# Varying an antibody against a Roseivirga DUF6438 protein

The target was a DUF6438 domain-containing protein from Roseivirga: MKKHFVFLMLILFGCKSAENSGSELPVVFMKKTACMGACPDYDISIFSSGKVILNARKFLPLEGSFEARLPEARLDELLSLFVENRFMELESQYTSSRKDLPTTTVSFYNGGKKKTVIDYDGAPERLKAIEASIHNLIDSLSWSAVK

The starting antibody Fv, numbered sequentially along each chain, was: VH: QVQLQQSGPGLVKPSGTLSLTCAVSGASKSEGVLDSWVRQSPGRGLEWIGGIADNGYTFYSPSLKSRVTMSVDQPKNQFSLHLTSVTAADTAVYYCARLVASSAYWGQGTLVTVSS VL: DIQLTQSPSSLSVSVGDRVTITCRASQAIDDDLAWYQQKPGKAPKLLLYAADKLQSGVPSRFSGSGSGTDFTLTISSLQPEDFATYYCQHYGNHIFFGGGTKVEIK

Computed backbone of the complex, before any changes:
Amino acid sequence: MKKHFVFLMLILFGCKSAENSGSELPVVFMKKTACMGACPDYDISIFSSGKVILNARKFLPLEGSFEARLPEARLDELLSLFVENRFMELESQYTSSRKDLPTTTVSFYNGGKKKTVIDYDGAPERLKAIEASIHNLIDSLSWSAVK
Amino acid sequence: QVQLQQSGPGLVKPSGTLSLTCAVSGASKSEGVLDSWVRQSPGRGLEWIGGIADNGYTFYSPSLKSRVTMSVDQPKNQFSLHLTSVTAADTAVYYCARLVASSAYWGQGTLVTVSS
Amino acid sequence: DIQLTQSPSSLSVSVGDRVTITCRASQAIDDDLAWYQQKPGKAPKLLLYAADKLQSGVPSRFSGSGSGTDFTLTISSLQPEDFATYYCQHYGNHIFFGGGTKVEIK
């Protein structure tokens, strides 16, 4: 049972160089929405090639569209975090009757399958760990503006 | 239960520095905190001056940013406004405000008069 | 910079009237718009945010609509405590306020 997940992750890593640059899909995507306060509002796309695209709208040190490179070792670490935290076993959404919270949406591509989780409220700490690791890339990468 | 209490002088001389402090009490953990200053005058209505986000970044009104600094005293749960080179046009009621995801909390307001 | 233009600047109305206030943004701001009520001598009070979401404790006679550039605050049946000045506010890295709409007793 558990060994099948390991094989799926290895298959994903093995396809990196075979994909055409013109049709590449992100292996990791995260979107955060605005709020009345200082909620970061952005989306970030991370590709198997290590390319990263950031569209920053509010409450980041950057505003606009940017690109960066994520070193292979750091990409592998991030992808391993999804596996270690059992992302594919999460609920498709975490909601509550609370109103007025920002939403974080996370997508992960594994073996040609896309899993998307909508985090509004009540998500487990293992999802929050993934979200924080992706968010921290903003301050740790070197960004170049995209025209 | 969140309360914002303002302090600072209500009279400032032209060319001087306007300085106000806001103390926050009763706060619970909140996401996306923006601690702001807003002023209000009859001629210009409500005008946002600037804010400090919970990640430490500051955001200033473009029209005021050359004269504005804001700071945080985290041990005291206080944040402050400094506006330099004031003129009569800076006479207003000054409010501190804490904005969070779905709520806004306001101080009591301080009338600051710029006069010789 | 984003400019918010409120209309009308003032209204003379009676208790029970339906009140409509508009706010137009100089560029698209999605639904990042709040509405505040302010009474003389008091700080503004949040009524709505995200264009149409009612703040906790605000009566259901208040409602909001709009996205992009055109926004509306509606009071379905005005009560005596609703005589006040109303402001729209855009929130983002920078915050902008409308000029206000004073709602007065007729």
């Amino acid at each position: 049972m558990k060994k099948h997940f390991v094989f799926l992750m290895l298959i994903l890593f093995g396809c990196k160089s075979a994909e055409n640059s013109g049709s590449e899909l992100p292996v990791v995507f995260m979107k955060k929405t605005a709020c009345m306060g200082a909620c970061p509002d952005y989306d970030i796309s991370i590709f198997s090639s290590g390319k990263v695209i950031l569209n920053a709208r509010k409450f980041l040190p950057l505003e606009g569209s940017f690109e960066a490179r994520l070193p292979e070792a750091r990409l592998d670490e991030l992808l391993s975090l999804f596996v270690e935290n059992r992302f594919m076993e999460l609920e498709s959404q975490y909601t509550s009757s609370r109103k007025d919270l920002p939403t974080t949406t996370v997508s992960f591509y594994n073996g040609g399958k896309k899993k998307t989780v909508i985090d509004y409220d009540g998500a487990p700490e293992r999802l929050k760990a993934i979200e924080a690791s992706i968010h921290n890339l903003i301050d740790s990468l070197s960004w170049s503006a995209v025209k | 239960q969140v309360q914002l209490q303002q302090s600072g002088p209500g009279l400032v001389k032209p060319s001087g520095t306007l300085s106000l402090t806001c103390a926050v009490s009763g706060a619970s953990k909140s996401e996306g905190v923006l601690d702001s200053w807003v002023r209000q005058s009859p001629g210009r209505g409500l005008e946002w001056i600037g804010g400090i986000a919970d990640n430490g970044y500051t955001f200033y009104s473009p029209s005021l940013k050359s004269r504005v600094t804001m700071s945080v005293d985290q041990p005291k749960n206080q944040f402050s406004l400094h506006l330099t080179s004031v003129t009569a046009a800076d006479t207003a009621v000054y409010y501190c405000a804490r904005l969070v995801a779905s709520s806004a909390y306001w101080g009591q307001g301080t009338l600051v008069t710029v006069s010789s | 910079d984003i400019q918010l233009t409120q209309s009308p600047s003032s209204l003379s109305v009676s208790v029970g009237d339906r009140v409509t206030i508009t706010c137009r943004a100089s560029q698209a701001i999605d639904d990042d718009l709040a509405w505040y009520q302010q009474k003389p001598g008091k700080a503004p009070k949040l009524l709505l945010y995200a264009a149409d979401k009612l703040q906790s404790g605000v009566p259901s006679r208040f409602s909001g609509s709009g996205s992009g550039t055109d926004f509306t605050l509606t009071i379905s049946s005005l009560q005596p405590e609703d005589f006040a000045t109303y402001y729209c506010q855009h929130y983002g890295n920078h915050i902008f306020f409308g000029g206000g709409t004073k709602v007065e007793i007729k």

Every structure and outcome here was computed, and no binding was measured.

## 1. Heavy-chain Leu99Ile

Leu99, in CDR-H3, only grazed the target's Met36 and Gly37. With isoleucine, predicted affinity rose, and this variant became the baseline. Ile99 rested against Met36, suggesting that its branched shape suited the greasy methionine better. Some neighboring contacts disappeared, while light-chain Lys53 reached the target's Asp100.

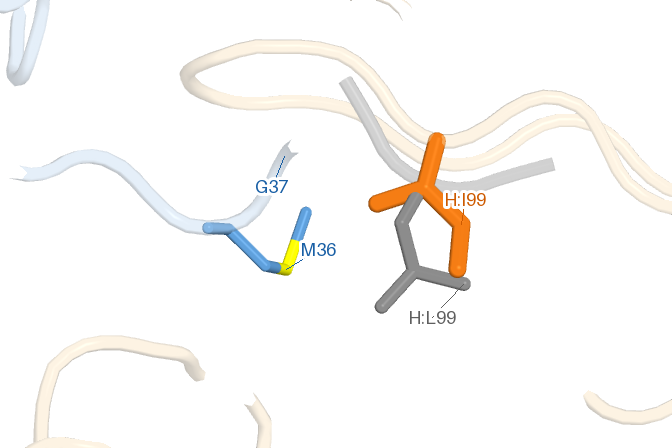
Heavy-chain Leu99Ile beside Met36 and Gly37, with the old side chain gray, the new one orange and target residues blue. Throughout, dashed lines are the polar contacts of just the one model drawn; the text follows the consensus of the predictions, so the two can differ.

## 2. Heavy-chain Ala53Tyr

Ala53, in CDR-H2, lightly brushed the target's Ala38. Predicted affinity fell sharply. The complex could no longer be modelled reliably, so the cause was uncertain, though the ring may have been too large.

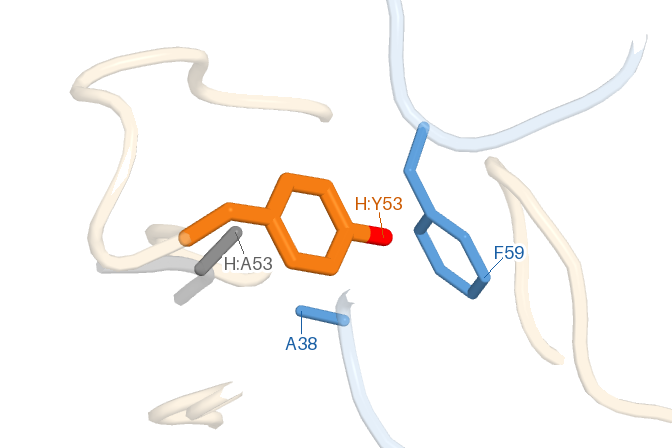
Heavy-chain Ala53Tyr with target Ala38 and Phe59.

## 3. Heavy-chain Leu34Ile

Leu34, in CDR-H1, lay against the target's Ala38. The swap gave lower predicted affinity. Ile34 also reached Gly37 and Phe59, but CDR-H3 lost its backbone hydrogen bonds to the target's Met36 and Gly37. Branching nearer the backbone perhaps nudged that target loop out of place.

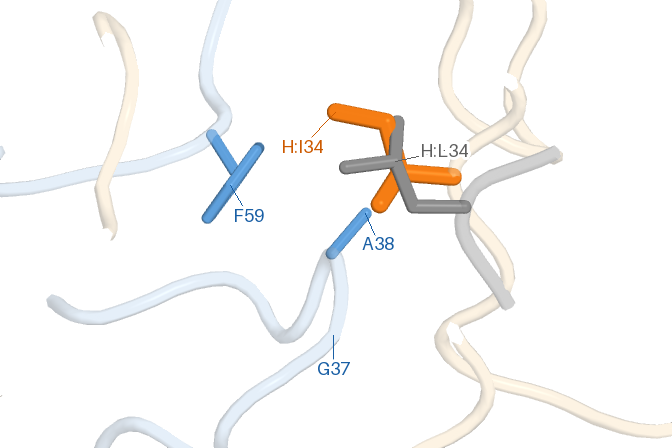
Heavy-chain Leu34Ile with target Gly37, Ala38 and Phe59.

## 4. Heavy-chain Tyr57Lys

Tyr57, in CDR-H2, leaned on the target's Pro61 and hydrogen-bonded to Asp139. Predicted affinity held steady, and the baseline stayed. Lysine lost the bond and only skimmed Pro61, so those contacts may have mattered little, or small gains elsewhere compensated.

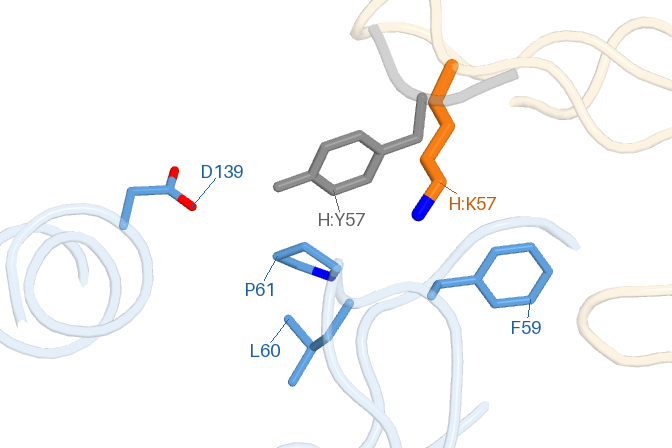
Heavy-chain Tyr57Lys with target Pro61 and Asp139.

## 5. Light-chain Asn93Tyr

Asn93, in CDR-L3, hydrogen-bonded to the backbone of the target's Phe59. Predicted affinity fell. Tyrosine made only glancing contact with Phe59 and Leu60, probably too little to replace the lost bond.

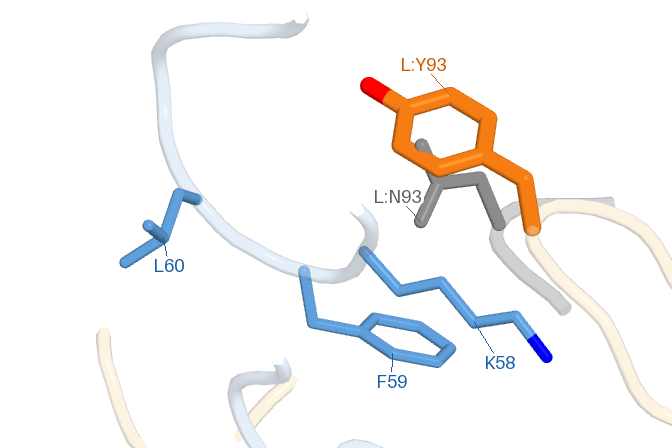
Light-chain Asn93Tyr with target Lys58, Phe59 and Leu60.

## 6. Heavy-chain Tyr57Arg

Arginine replaced the tyrosine that touched the target's Pro61 and Asp139. Predicted affinity was about the same, so tyrosine remained. Arg57 kept the Pro61 contact and formed a salt bridge with Asp139, whose benefit may have been offset by the cost of pulling both charges from water.

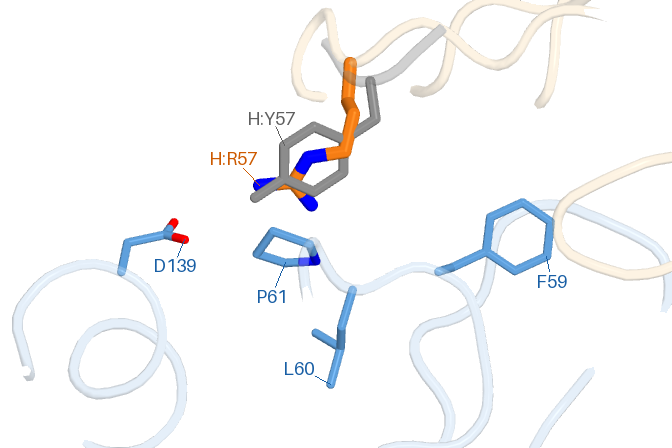
Heavy-chain Tyr57Arg with target Pro61 and Asp139.

## 7. Heavy-chain Tyr57His

Histidine put a smaller ring at the same spot, by the target's Pro61 and Asp139. Predicted affinity hardly moved, and the baseline stood. His57 lost the hydrogen bond and most of the proline contact, again suggesting a forgiving position.

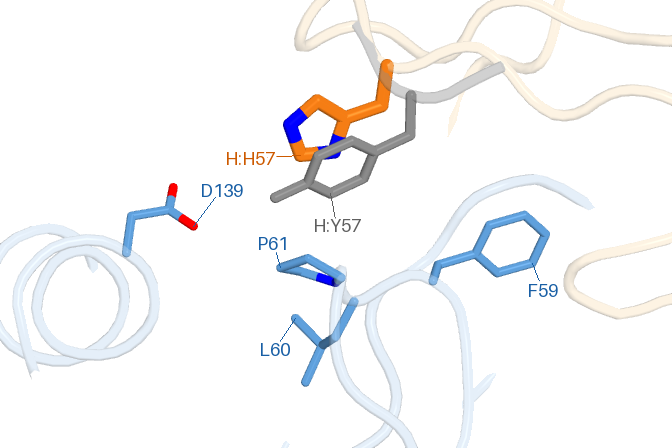
Heavy-chain Tyr57His with target Pro61 and Asp139.

## 8. Heavy-chain Ser102Leu

Ser102, in CDR-H3, sat against the target's Asp100. Predicted affinity was lower with leucine. It touched both Lys99 and Asp100, but CDR-H3's backbone bonds to Met36 and Gly37 vanished, as did light-chain Tyr49's bond to Asp100. A bulky, oily group likely crowded this charged patch.

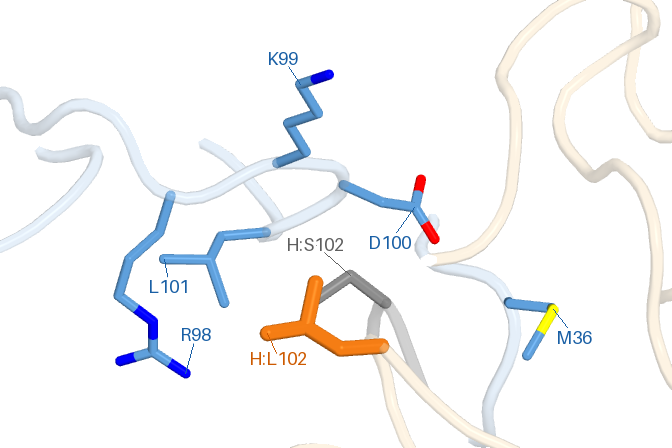
Heavy-chain Ser102Leu with target Met36, Lys99 and Asp100.

## 9. Light-chain Tyr49Thr

Tyr49, a framework residue, touched the target's Met36 and Asp100 and hydrogen-bonded to the latter. The swap left predicted affinity essentially unchanged and was not kept. Threonine preserved the Met36 contact and the bond, so its methyl and hydroxyl apparently sufficed, even though heavy-chain Val100 lost its bond to the target's Gly37.

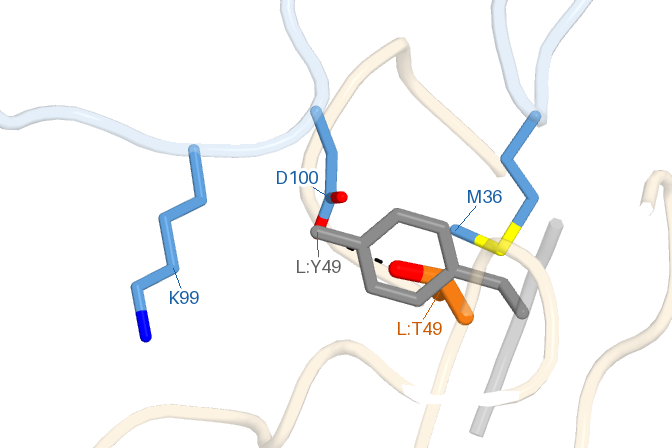
Light-chain Tyr49Thr with target Met36 and Asp100.

## 10. Heavy-chain Val100Thr

Val100, in CDR-H3, made a backbone-to-backbone hydrogen bond with the target's Gly37. Predicted affinity rose, making this the new baseline. Threonine, similar in shape but more polar, kept that bond and added no contact, so the contacts did not explain the gain.

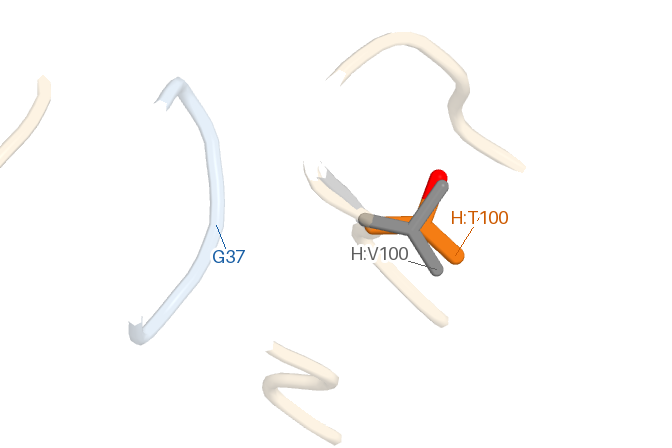
Heavy-chain Val100Thr with target Gly37.

## 11. Light-chain Lys53Asn

Lys53, in CDR-L2, lay against the target's Asp100 and formed a salt bridge with it. There was no real change in predicted affinity, and lysine stayed. Asparagine merely brushed the target's Lys99, suggesting that the bridge contributed little.

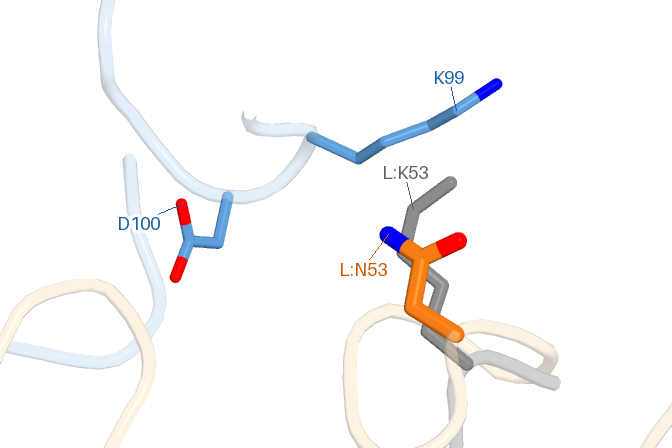
Light-chain Lys53Asn with target Lys99 and Asp100.

## 12. Light-chain Asn93Glu

In this baseline, Asn93 touched the target's Lys58 as well as bonding to the Phe59 backbone. Predicted affinity stayed level, so the swap was dropped. Glutamate kept the bond and nestled against Phe59, which may have balanced repulsion from the target's nearby Glu63.

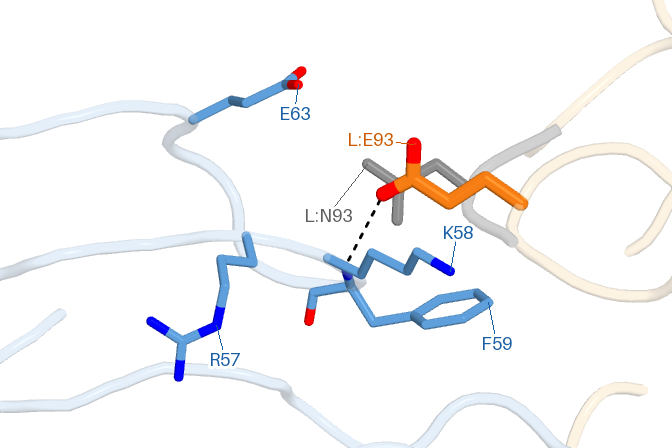
Light-chain Asn93Glu with target Lys58, Phe59 and Glu63.

## 13. Heavy-chain Ile99Phe

Ile99 rested on the target's Met36. With phenylalanine, predicted affinity fell. The ring left Met36 and only grazed Gly37, while heavy-chain Asn55 gained a bond to the target's Phe59 backbone. Since leucine had also made poor contact, shape probably mattered more here than hydrophobic bulk.

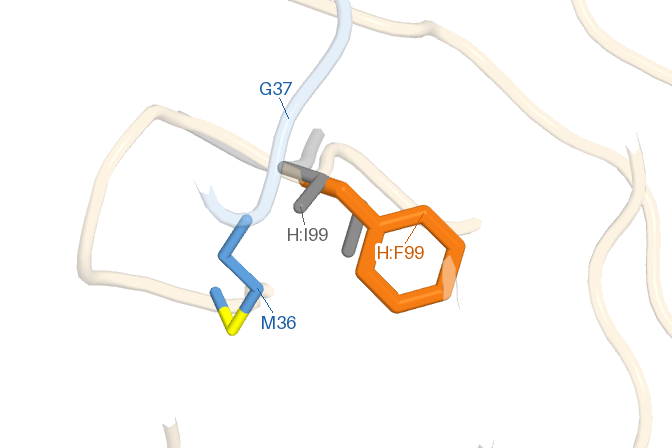
Heavy-chain Ile99Phe with target Met36 and Gly37.

## 14. Heavy-chain Asp54Glu

Asp54, in CDR-H2, had marginal contact with the target's Ala38. Predicted affinity was much the same, leaving the baseline in place. Glutamate found no consistent partner, and there had apparently been little to lose.

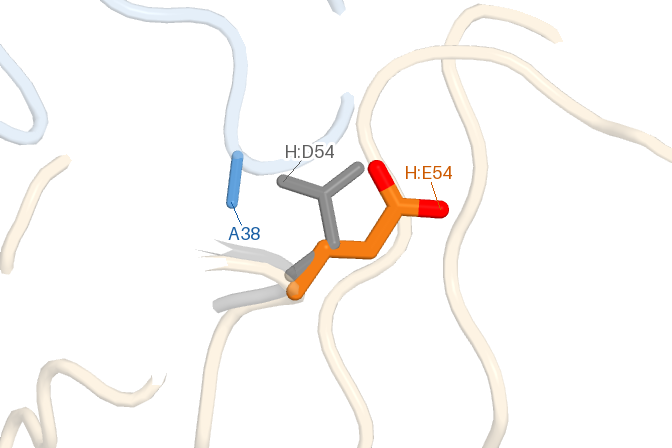
Heavy-chain Asp54Glu with target Ala38.

## 15. Light-chain Asn93Asp

Aspartate replaced the asparagine that met the target's Lys58 and Phe59 backbone. Predicted affinity was lower. Asp93 kept the hydrogen bond but lost the Lys58 contact and brought negative charge near Glu63. Being shorter than glutamate, it perhaps could not offset the repulsion by resting on Phe59.

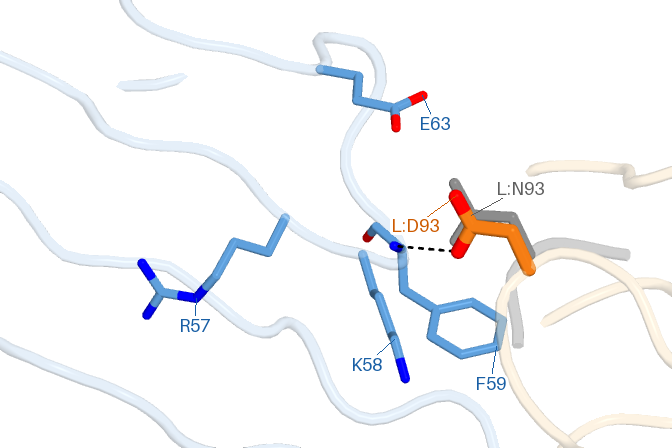
Light-chain Asn93Asp with target Lys58, Phe59 and Glu63.

## 16. Heavy-chain Ala101Glu

Ala101, in CDR-H3, touched the target's Cys35 and bonded backbone-to-backbone with Met36. Predicted affinity was higher, and the variant became the baseline. Glutamate gave up that bond but kept Cys35, reached Leu101 and formed a salt bridge with Arg98, while heavy-chain Glu31 met the target's Pro102. Its length and charge likely helped by engaging this second target loop.

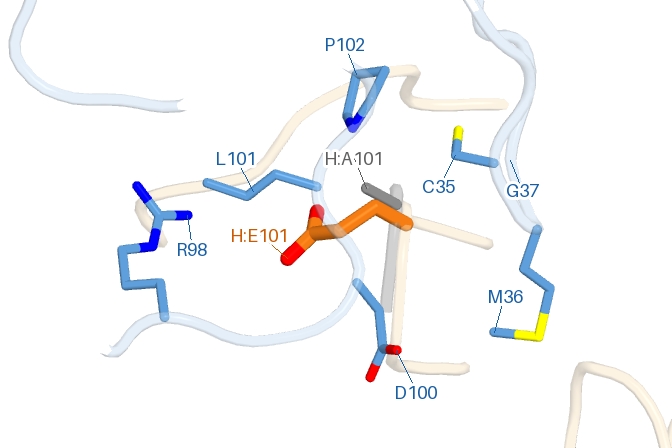
Heavy-chain Ala101Glu with target Cys35, Met36, Arg98 and Leu101.

## 17. Heavy-chain Gly32Gln

Gly32, in CDR-H1, shared a backbone hydrogen bond with the target's Ala38. Predicted affinity fell steeply. Glutamine kept the bond and touched Cys39, but heavy-chain Glu101 lost the target's Arg98 and Leu101, reverting to the Met36 backbone bond, and heavy-chain Glu31 lost Pro102. The added side chain probably pushed the antibody away from that second loop.

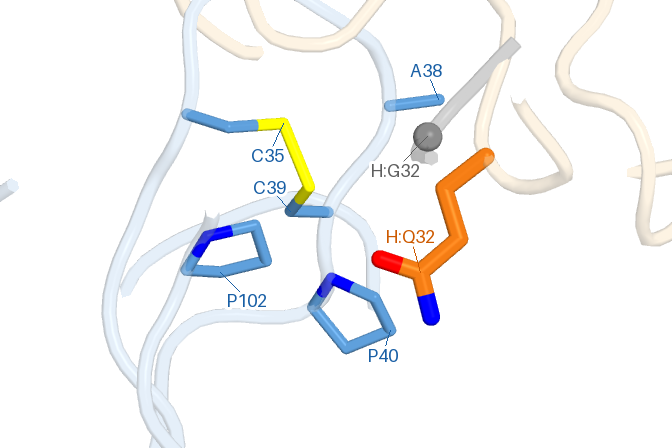
Heavy-chain Gly32Gln with target Ala38, Cys39 and Pro102.

## The best design

Variant 16 was the best, combining heavy-chain Leu99Ile, Val100Thr and Ala101Glu. Its interface was modelled with confidence, and its predicted affinity was far higher than the starting antibody's.

Its sequence was: VH: QVQLQQSGPGLVKPSGTLSLTCAVSGASKSEGVLDSWVRQSPGRGLEWIGGIADNGYTFYSPSLKSRVTMSVDQPKNQFSLHLTSVTAADTAVYYCARITESSAYWGQGTLVTVSS VL: DIQLTQSPSSLSVSVGDRVTITCRASQAIDDDLAWYQQKPGKAPKLLLYAADKLQSGVPSRFSGSGSGTDFTLTISSLQPEDFATYYCQHYGNHIFFGGGTKVEIK

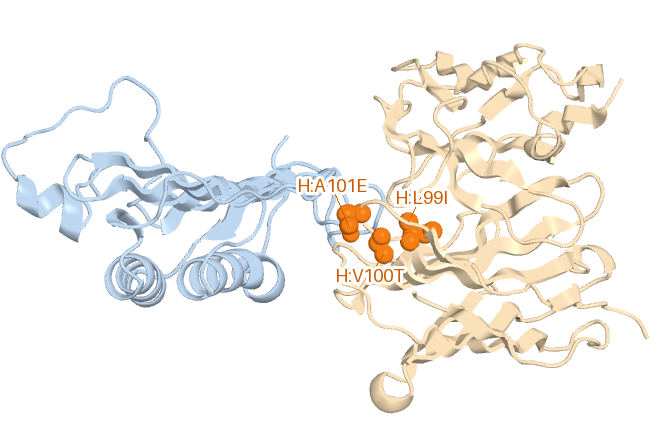
The whole final complex, with the target pale blue, the antibody pale orange and the changed side chains as orange spheres.

## What this target wants

The predictions favored a close fit to the target's Cys35–Ala38 loop, led by CDR-H3. On the heavy chain, that meant isoleucine at 99 against Met36, threonine at 100 with its backbone bonded to Gly37, and glutamate at 101 reaching across to Arg98 and Leu101. Heavy-chain Gly32 and Leu34 held the target's Ala38.

At light-chain 93, the predictions favored a hydrogen bond to the target's Phe59 backbone, from asparagine or glutamate, whereas tyrosine and aspartate fared worse. Light-chain Asp32 paired with the target's Lys58, and light-chain Leu46 and Tyr91 flanked Met36, but these were never varied. Heavy-chain 54 and 57 and light-chain 49 and 53 tolerated the swaps tried.

The main thing to avoid was extra bulk at heavy-chain Gly32, Ala53, Ile99 and Ser102, with the largest predicted losses at the first two. New contacts did not raise predicted affinity when they cost CDR-H3 its hold on the target, as Leu34Ile also showed.